The target was the protein component of bacterial ribonuclease P: MRFKRFKLRKRKDIQRVFNEGDSISNENFSIKILLKKPEKEKGEEKNIDAKNELKIDFRFTVIVPKKAVKLAVRRNRIKRIVREAIRFLIKENKMFEGDMVIIVKNDISSLKSYNVKTEIEKILQKYMNNELQEDTQ

The starting design was a 64-residue minibinder: EDEEEEERLFLRTIRKIIEQIEEAAEEGDEESREIIEDLLFQLEFLLAMYSGNKDYDYDDEDDQ

In silico complex, binder last:
């Protein structure tokens, strides 16, 4: 699967998202996002966009805690539903560069992947709007 | 080596979440209660991930 490269696997990287990332929640999901930001160099900050190299660096993991969903069969189904929803968003170029942790807070095993995709898209849209509204709009 | 670095990051992350809970608890309003509930959910996950549910990092079961 081409989407295996989008998996956030290392515990250290996941912990960094919790430590440094932003949090967005709704009824079904708690989403942690750590955007990839350019670091300032000595003297001046420079963007490194001069190259036409691949800059898509998005990784994610889906977490379904036992406290939220007790049956392992349902947890696995939920993970599959959410991963498929994210695949839709990746194919539509609606992701960002960075790491994302999605925590599922309710048993959504009866939802379709497209409905979950739409819900996650709305959460991300709201988050991105808030990031941009720090400016004088 | 890497395990000690992971442990330090884990402890730092837990402390940060606990501090955020304490700050919200001092406010004591309705918005702060919702913030605390979300932070407690995050804390429970991090404790589970570190203490025994390390297969959250495994991907062979669901993708292949």
């Amino acid at each position: 699967m081409r989407f295996k490269r989008f998996k956030l696997r290392k515990r250290k990287d996941i912990q960094r998202v919790f430590n440094e990332g932003d949090s967005i929640s709704n009824e079904n999901f708690s989403i942690k996002i750590l955007l990839k930001k350019p670091e300032k160099e000595k003297g001046e900050e420079k963007n490194i966009d001069a190259k036409n190299e691949l800059k898509i660096d998005f990784r994610f993991t889906v977490i379904v805690p036992k406290k939220a969903v007790k049956l392992a069969v349902r947890r696995n189904r939920i993970k599959r539903i959410v991963r498929e929803a994210i695949r839709f968003l990746i194919k539509e170029n609606k992701m960002f560069e960075g790491d994302m942790v999605i925590i599922v807070k309710n048993d959504i095993s009866s939802l379709k992947s497209y409905n979950v995709k739409t819900e996650i898209e709305k959460i991300l849209q709201k988050y991105m709007n808030n990031e941009l509204q720090e400016d004088t709009q | 080596e890497d395990e000690e670095e992971e442990e330090r990051l884990f402890l730092r992350t837990i402390r940060k979440i606990i501090e955020q809970i304490e700050e919200a608890a001092e406010e004591g309003d309705e918005e702060s209660r919702e913030i605390i509930e979300d932070l407690l959910f995050q804390l429970e996950f991090l404790l589970a991930m570190y203490s025994g549910n390390k297969d959250y990092d495994y991907d062979d079961e669901d993708d292949q």

The site had a hydrophobic centre, where the target's helical Ile14 and Phe18 met Ile63 and Ile103 on its strands, and a rim rich in lysine and arginine. The binder laid its first helix along target Lys12, Gln15 and Asn19, placed its second across the hydrophobic centre, and ended in an acidic tail. All structures and binding effects described here were predicted by a model, and experiments might tell a different story.

## Round 1: T13Q and F41E

Binder Thr13 rested against target Phe18 and Asn19, and binder Phe41 against target Ile103 and Lys105. With both changed, the variant was predicted to bind worse than the starting design, which remained the current lead. It could not be placed reliably on the target. A carboxylate beside target Ile103 may have been costly, though the longer glutamine could equally have been responsible.

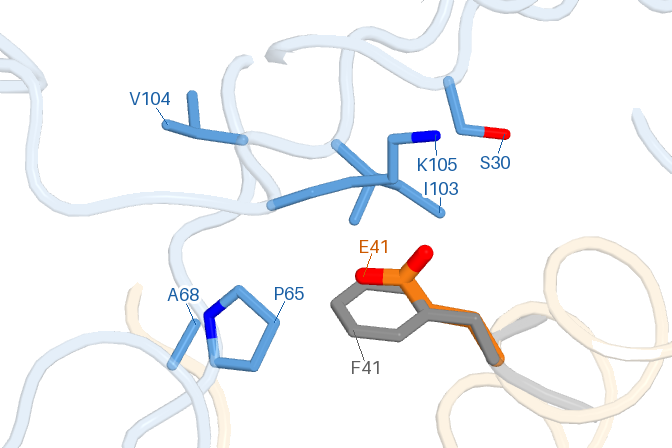
F41E near target Ile103 and Lys105, with the old side chain gray, the new one orange and target residues blue. In every panel, a dashed line is a polar contact in that particular model; the discussion ignores those that don't recur across predictions.

## Round 2: E6D

Shortening Glu6, which lay against target Arg11 from the binder's first helix, preserved its charge. The score hardly moved, and the change was not kept. The modelled pose was too uncertain to say whether aspartate still reached the arginine.

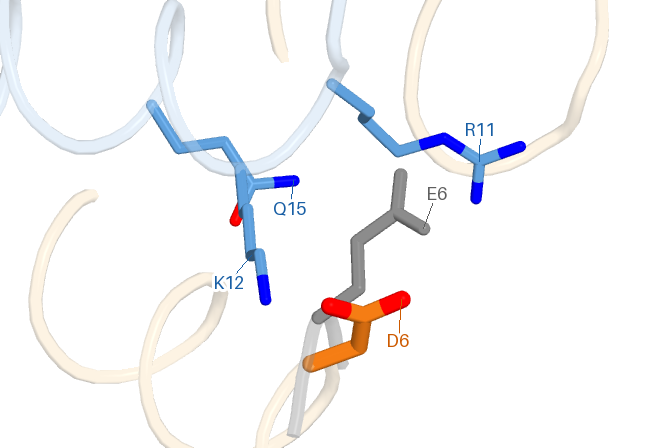
E6D with target Arg11, Lys12 and Gln15.

## Round 3: Y56M

In the binder's tail, Tyr56 only grazed the target stretch from Ile63 to Lys66. Methionine there was predicted to bind about as well, leaving the current lead in place. It found no stable partner, and binder Glu6 lost its contact with target Arg11. The tyrosine had probably contributed little.

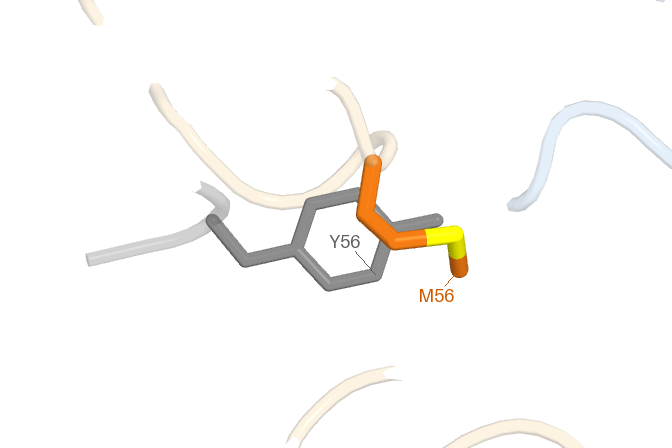
Y56M, with the old binder superimposed on the new pose.

## Round 4: D38E and F45R

On the binder's second helix, Asp38 hydrogen-bonded to target Ser30, and Phe45 sat on target Phe18 and Ile63. The double change was inferior by the score and gave no dependable pose. Putting a charged arginine into the hydrophobic centre seemed the likelier cause, although neither change was tested alone.

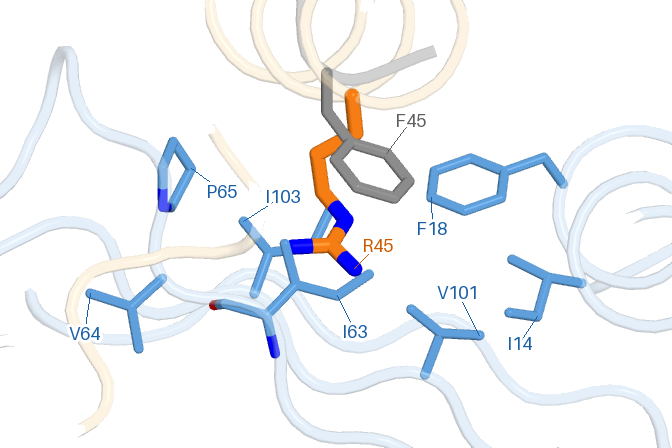
F45R overlaid on the earlier pose, among target Ile14, Phe18, Ile63 and Ile103.

## Round 5: D57A and D59L

Two acids were removed from the binder's tail: Asp57, which had no regular partner, and Asp59, which touched target Lys7. Predicted binding stayed about level, and neither change was retained. Neither new side chain settled on the target. Meanwhile, binder Phe41 shifted from target Ile103 to Lys67, and binder Glu44 lost its salt bridge to that lysine. These two aspartates apparently mattered little in this design.

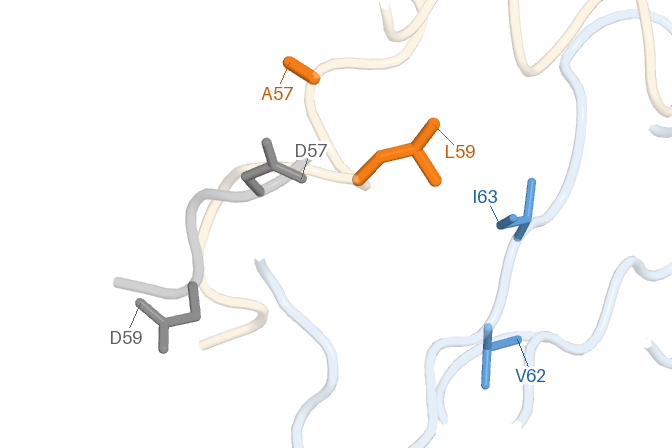
D57A and D59L near target Val62 and Ile63, with the old binder superimposed on the new pose.

## Round 6: E6M and F45L

Aliphatic side chains replaced binder Glu6, next to target Arg11, and binder Phe45, on target Phe18 and Ile63. The result was about even with the current lead, which stayed. Met6 touched target Arg11 and Lys12, while Leu45 kept target Ile63 and traded Phe18 for Ile103. This suggested that position 45 could do without a ring if it remained hydrophobic.

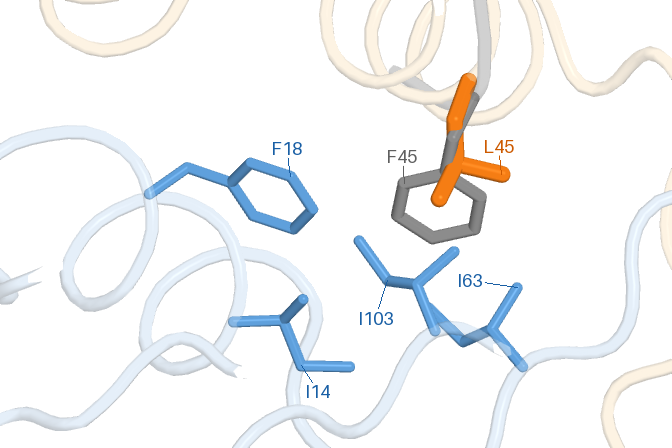
F45L among target Ile14, Phe18, Ile63 and Ile103.

## Round 7: Q42S and Y56F

Binder Gln42 leaned on target Phe18 and Lys32 and hydrogen-bonded to the lysine, while binder Tyr56 made only glancing contact. Shrinking the first and removing the hydroxyl from the second gave a design predicted to bind better, and it became the current lead.

Ser42 kept both the Phe18 contact and the hydrogen bond, and Phe56 settled onto target Ile63 and Pro65. Binder Lys54 and Asp55 also gained backbone hydrogen bonds with target Lys66. A less polar ring may have anchored the tail, and serine may have let the helix seat more comfortably, but the credit could not be divided.

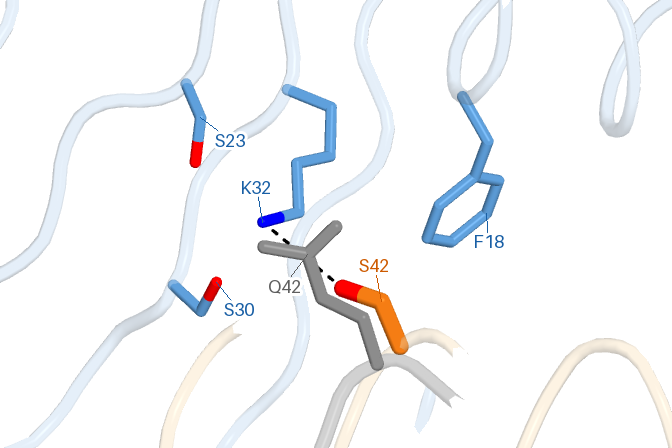
Q42S with target Phe18, Ser23, Ser30 and Lys32.

## Round 8: E5Q and T13Q

Glutamine replaced both binder Glu5, salt-bridged to target Lys12, and binder Thr13, against target Phe18 and Asn19. This variant was far inferior by the score, with no trustworthy pose. Neutralizing Glu5 ruled out its salt bridge, but T13Q had now appeared in two setbacks, hinting that position 13 suited a compact residue.

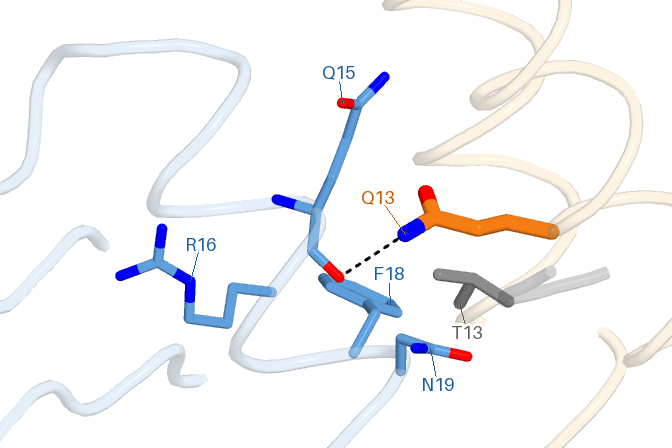
T13Q beside target Gln15, Arg16, Phe18 and Asn19.

## Round 9: D38M and F45K

In the current lead, Asp38 hydrogen-bonded to target Ser25 and Ser30 and paired with target Lys32 and Lys105, while Phe45 covered target Ile14, Phe18 and Ile63. Predicted binding became far worse when both were changed. No convincing pose emerged, but each change looked chemically mismatched: methionine could not sustain the polar network, and lysine brought charge to a greasy surface.

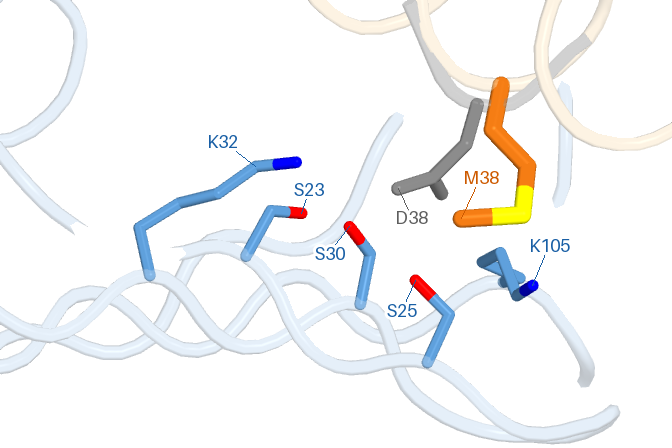
D38M overlaid on the earlier pose, near target Ser25, Ser30, Lys32 and Lys105.

## Round 10: M49Q and D57L

Binder Met49 nestled against target Arg11, Ile14 and Gln15. Binder Asp57 by now made a backbone hydrogen bond with target Val64 and salt bridges to target Arg75 and Lys79. The variant was predicted to bind worse, and its placement was uncertain. Glutamine may have been too polar for the methionine's niche, and Asp57, dispensable in round 5, now had salt bridges to lose.

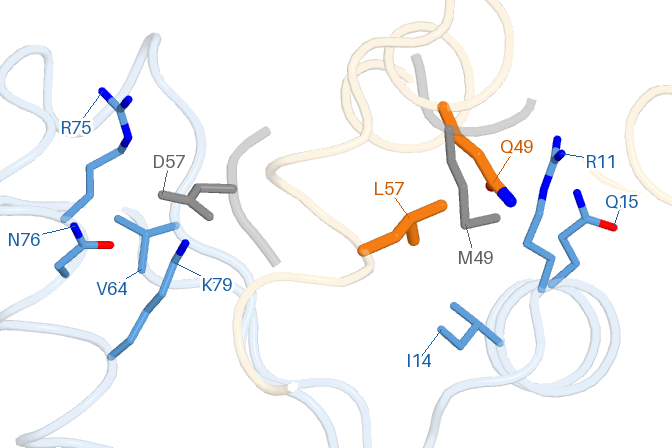
M49Q and D57L with target Arg11, Ile14, Gln15, Val64, Arg75 and Lys79.

## Round 11: E5F and F45Y

One change removed the binder's Glu5 salt bridge to target Lys12, and the other added a hydroxyl to the ring lying on target Ile14, Phe18 and Ile63. By the score, the pair was far inferior. With no reliable pose, the cause remained open. Burying an unpaired hydroxyl could have been expensive, but both variants lacking Glu5 had also fallen sharply.

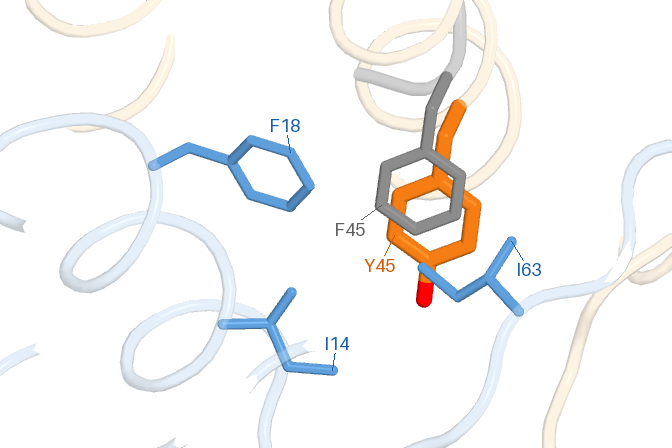
F45Y against target Ile14, Phe18 and Ile63.

## Round 12: R12E and E44R

Two binder charges were reversed, at Arg12, which brushed target Asn19, and at Glu44, which formed a salt bridge with target Lys67. The design proved superior by the score, and both changes were carried forward.

Glu12 still only brushed Asn19, and Arg44 had no lasting partner. Binder Lys16 gained a hydrogen bond to target Asn19 and binder Asp57 a contact with target Val64, while the first helix lost some packing on target Lys12 and Arg16. These shifts did not clearly explain the gain, though the Glu44 salt bridge was evidently expendable.

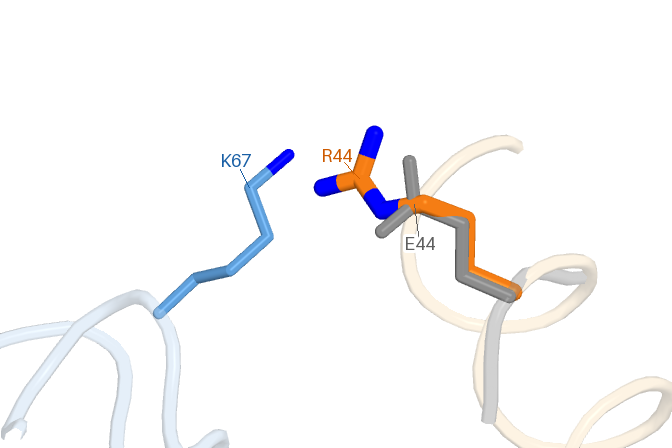
E44R beside target Lys67.

## Round 13: M49E

Binder Met49, which lay against target Arg11, Ile14 and Gln15 and made a backbone hydrogen bond to the arginine, was changed on its own. The glutamate version was predicted to bind far worse. Glu49 merely skimmed Arg11, and binder Asp57 lost its packing against target Val64. Despite the positive charge nearby, this spot seemed to need nonpolar contact.

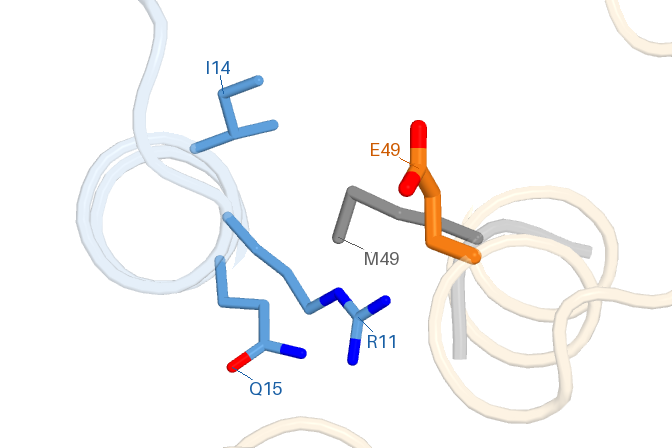
M49E with target Arg11, Ile14 and Gln15.

## Round 14: M49W and D57Y

Aromatic rings replaced binder Met49, in its niche by target Ile14, and binder Asp57, which engaged target Val64, Arg75 and Lys79. The outcome was far inferior by the score, and no pose could be trusted. Tryptophan may have been too bulky where flexible methionine fitted, and tyrosine could not supply the aspartate's salt bridges.

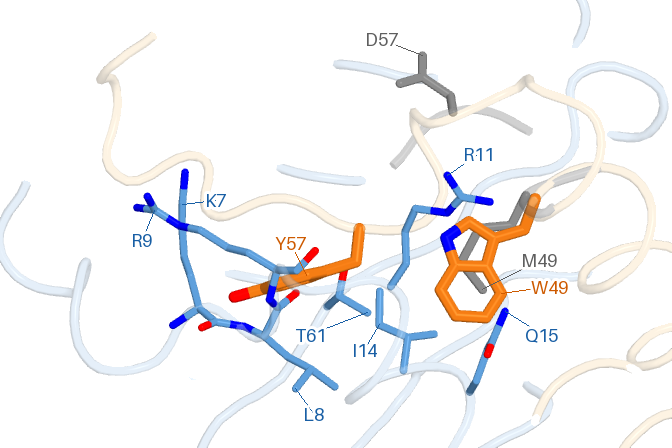
M49W and D57Y overlaid on the earlier pose, near target Lys7, Arg11, Ile14, Gln15 and Thr61.

## Round 15: I14A and S42F

The binder's own Ile14 had no consistent contact with the target, whereas its Ser42 touched target Phe18 and hydrogen-bonded to target Lys32. Changing both made predicted binding far worse.

Phe42 reached target Phe18, Ser30, Lys32 and Ile103, but the hydrogen bond was gone, and binder Asp38 lost target Ser23 and Lys32 while gaining Lys105. The ring may have disrupted that polar network, or alanine may have weakened the binder's fold. Touching more of the target was no guarantee of improvement.

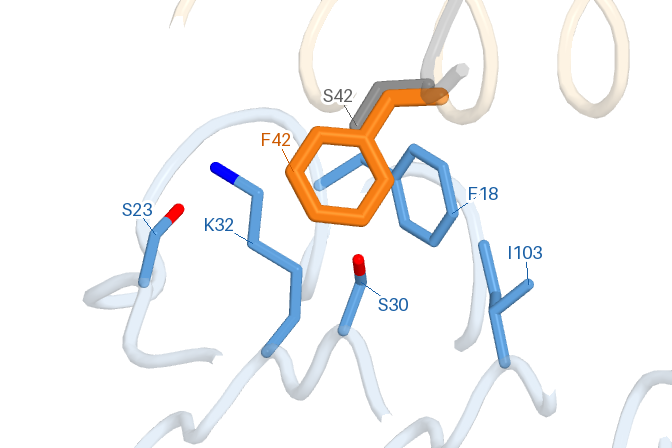
S42F among target Phe18, Ser23, Ser30, Lys32 and Ile103.

## Round 16: F41L

Binder Phe41 spanned target Pro65, Ile103 and Lys105. With leucine there, the design was predicted to bind better and took over as the current lead. Leu41 held on to Ile103 and Lys105 and let go of Pro65. This gain belonged to a single change, plausibly because a smaller hydrophobic side chain fitted more easily against the target's strand.

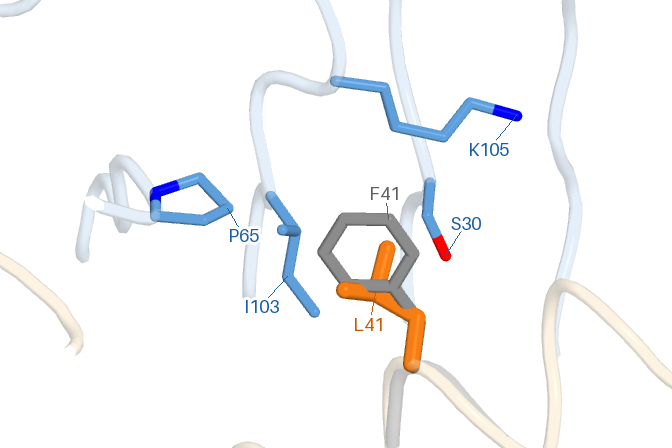
F41L with target Ser30, Pro65, Ile103 and Lys105.

## Round 17: E6Y and F56W

Larger side chains replaced binder Glu6, then salt-bridged to target Arg11, and binder Phe56, on target Ile63 and Pro65. The score was essentially unchanged, so the current lead stood. Tyr6 spread over target Arg11, Lys12 and Gln15, and Trp56 kept the phenylalanine's partners. Binder Glu3 picked up a salt bridge to Arg11, perhaps compensating for the lost one.

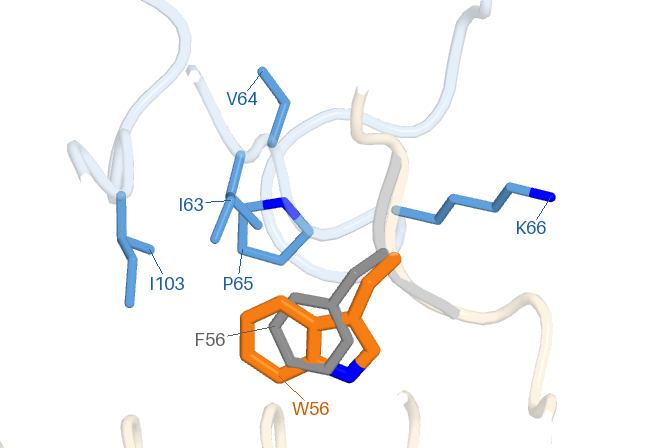
F56W beside target Ile63, Val64, Pro65 and Lys66.

## Round 18: E1S and E19R

Neither Glu1, at the binder's amino terminus, nor Glu19, in its first helix, made sustained contact with the target. Replacing them gave a design superior by the score, which became the current lead. Ser1 and Arg19 had no regular target partners either, so the contacts offered no explanation. An effect on the binder's own helix or charge balance was possible.

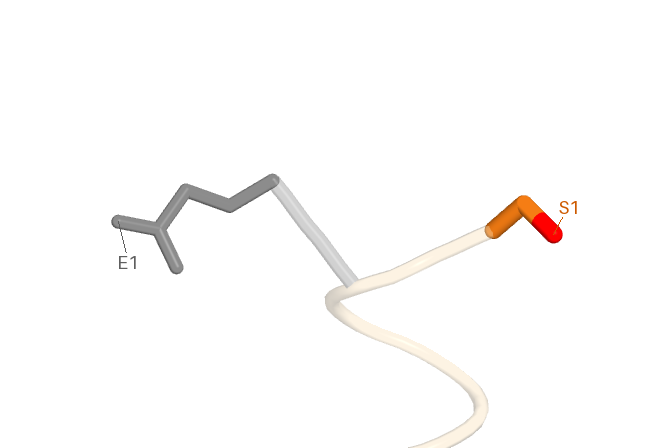
E1S, with the old binder superimposed on the new pose.

## Round 19: L39D and D62E

Binder Leu39 had no persistent target contact, and Asp62, near the end of the tail, only just reached target Lys7. Predicted binding was much the same, and the changes were not adopted. Asp39 remained unengaged, while Glu62 formed a salt bridge with target Arg9. An ion pair so near the chain's end may have been worth little.

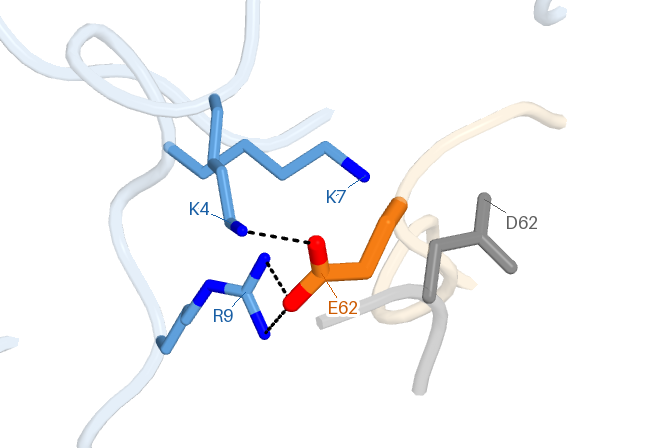
D62E near target Lys4, Lys7 and Arg9.

## The best design and what the target favored

The best design came from round 18: SDEEEEERLFLETIRKIIRQIEEAAEEGDEESREIIEDLLLSLRFLLAMYSGNKDFDYDDEDDQ

It carried E1S, R12E, E19R, F41L, Q42S, E44R and Y56F, and was predicted to bind far better than the starting design, with a confidently modelled interface.

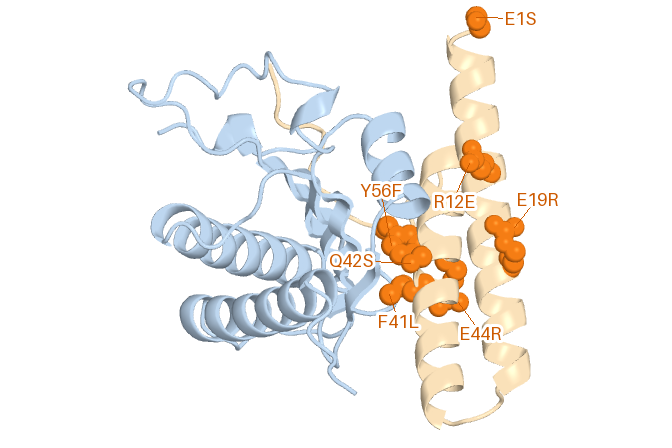
The final complex, with the target pale blue, the binder pale orange and side chains that differ from the start as orange spheres.

The predictions favored a hydrophobic face of moderate bulk on the binder's second helix: Leu41 on target Ile103, Phe45 and Leu46 around target Phe18, and Met49 against target Ile14. Leucine was tolerated at position 45. Every variant with a charged or more polar residue at 41, 45 or 49 fared worse, although only M49E isolated that effect.

Beside this core, they favored short polar residues, with binder Asp38 and Ser42 engaging target Lys32. On the first helix, Leu9, a compact Thr13 and Lys16 gathered around target Asn19, and binder Glu5 appeared worth keeping.

In the tail, the preferred arrangement set a phenylalanine or tryptophan at position 56 on target Ile63 and Pro65, flanked by backbone hydrogen bonds to target Val64 and Lys66. Binder Asp57 paired with target Arg75 and Lys79, and binder Asp59 with target Arg83. The predictions argued against charge in the hydrophobic centre and, less certainly because the changes came in pairs, against large rings at 42 or 49 and the loss of Asp38 or an engaged Asp57.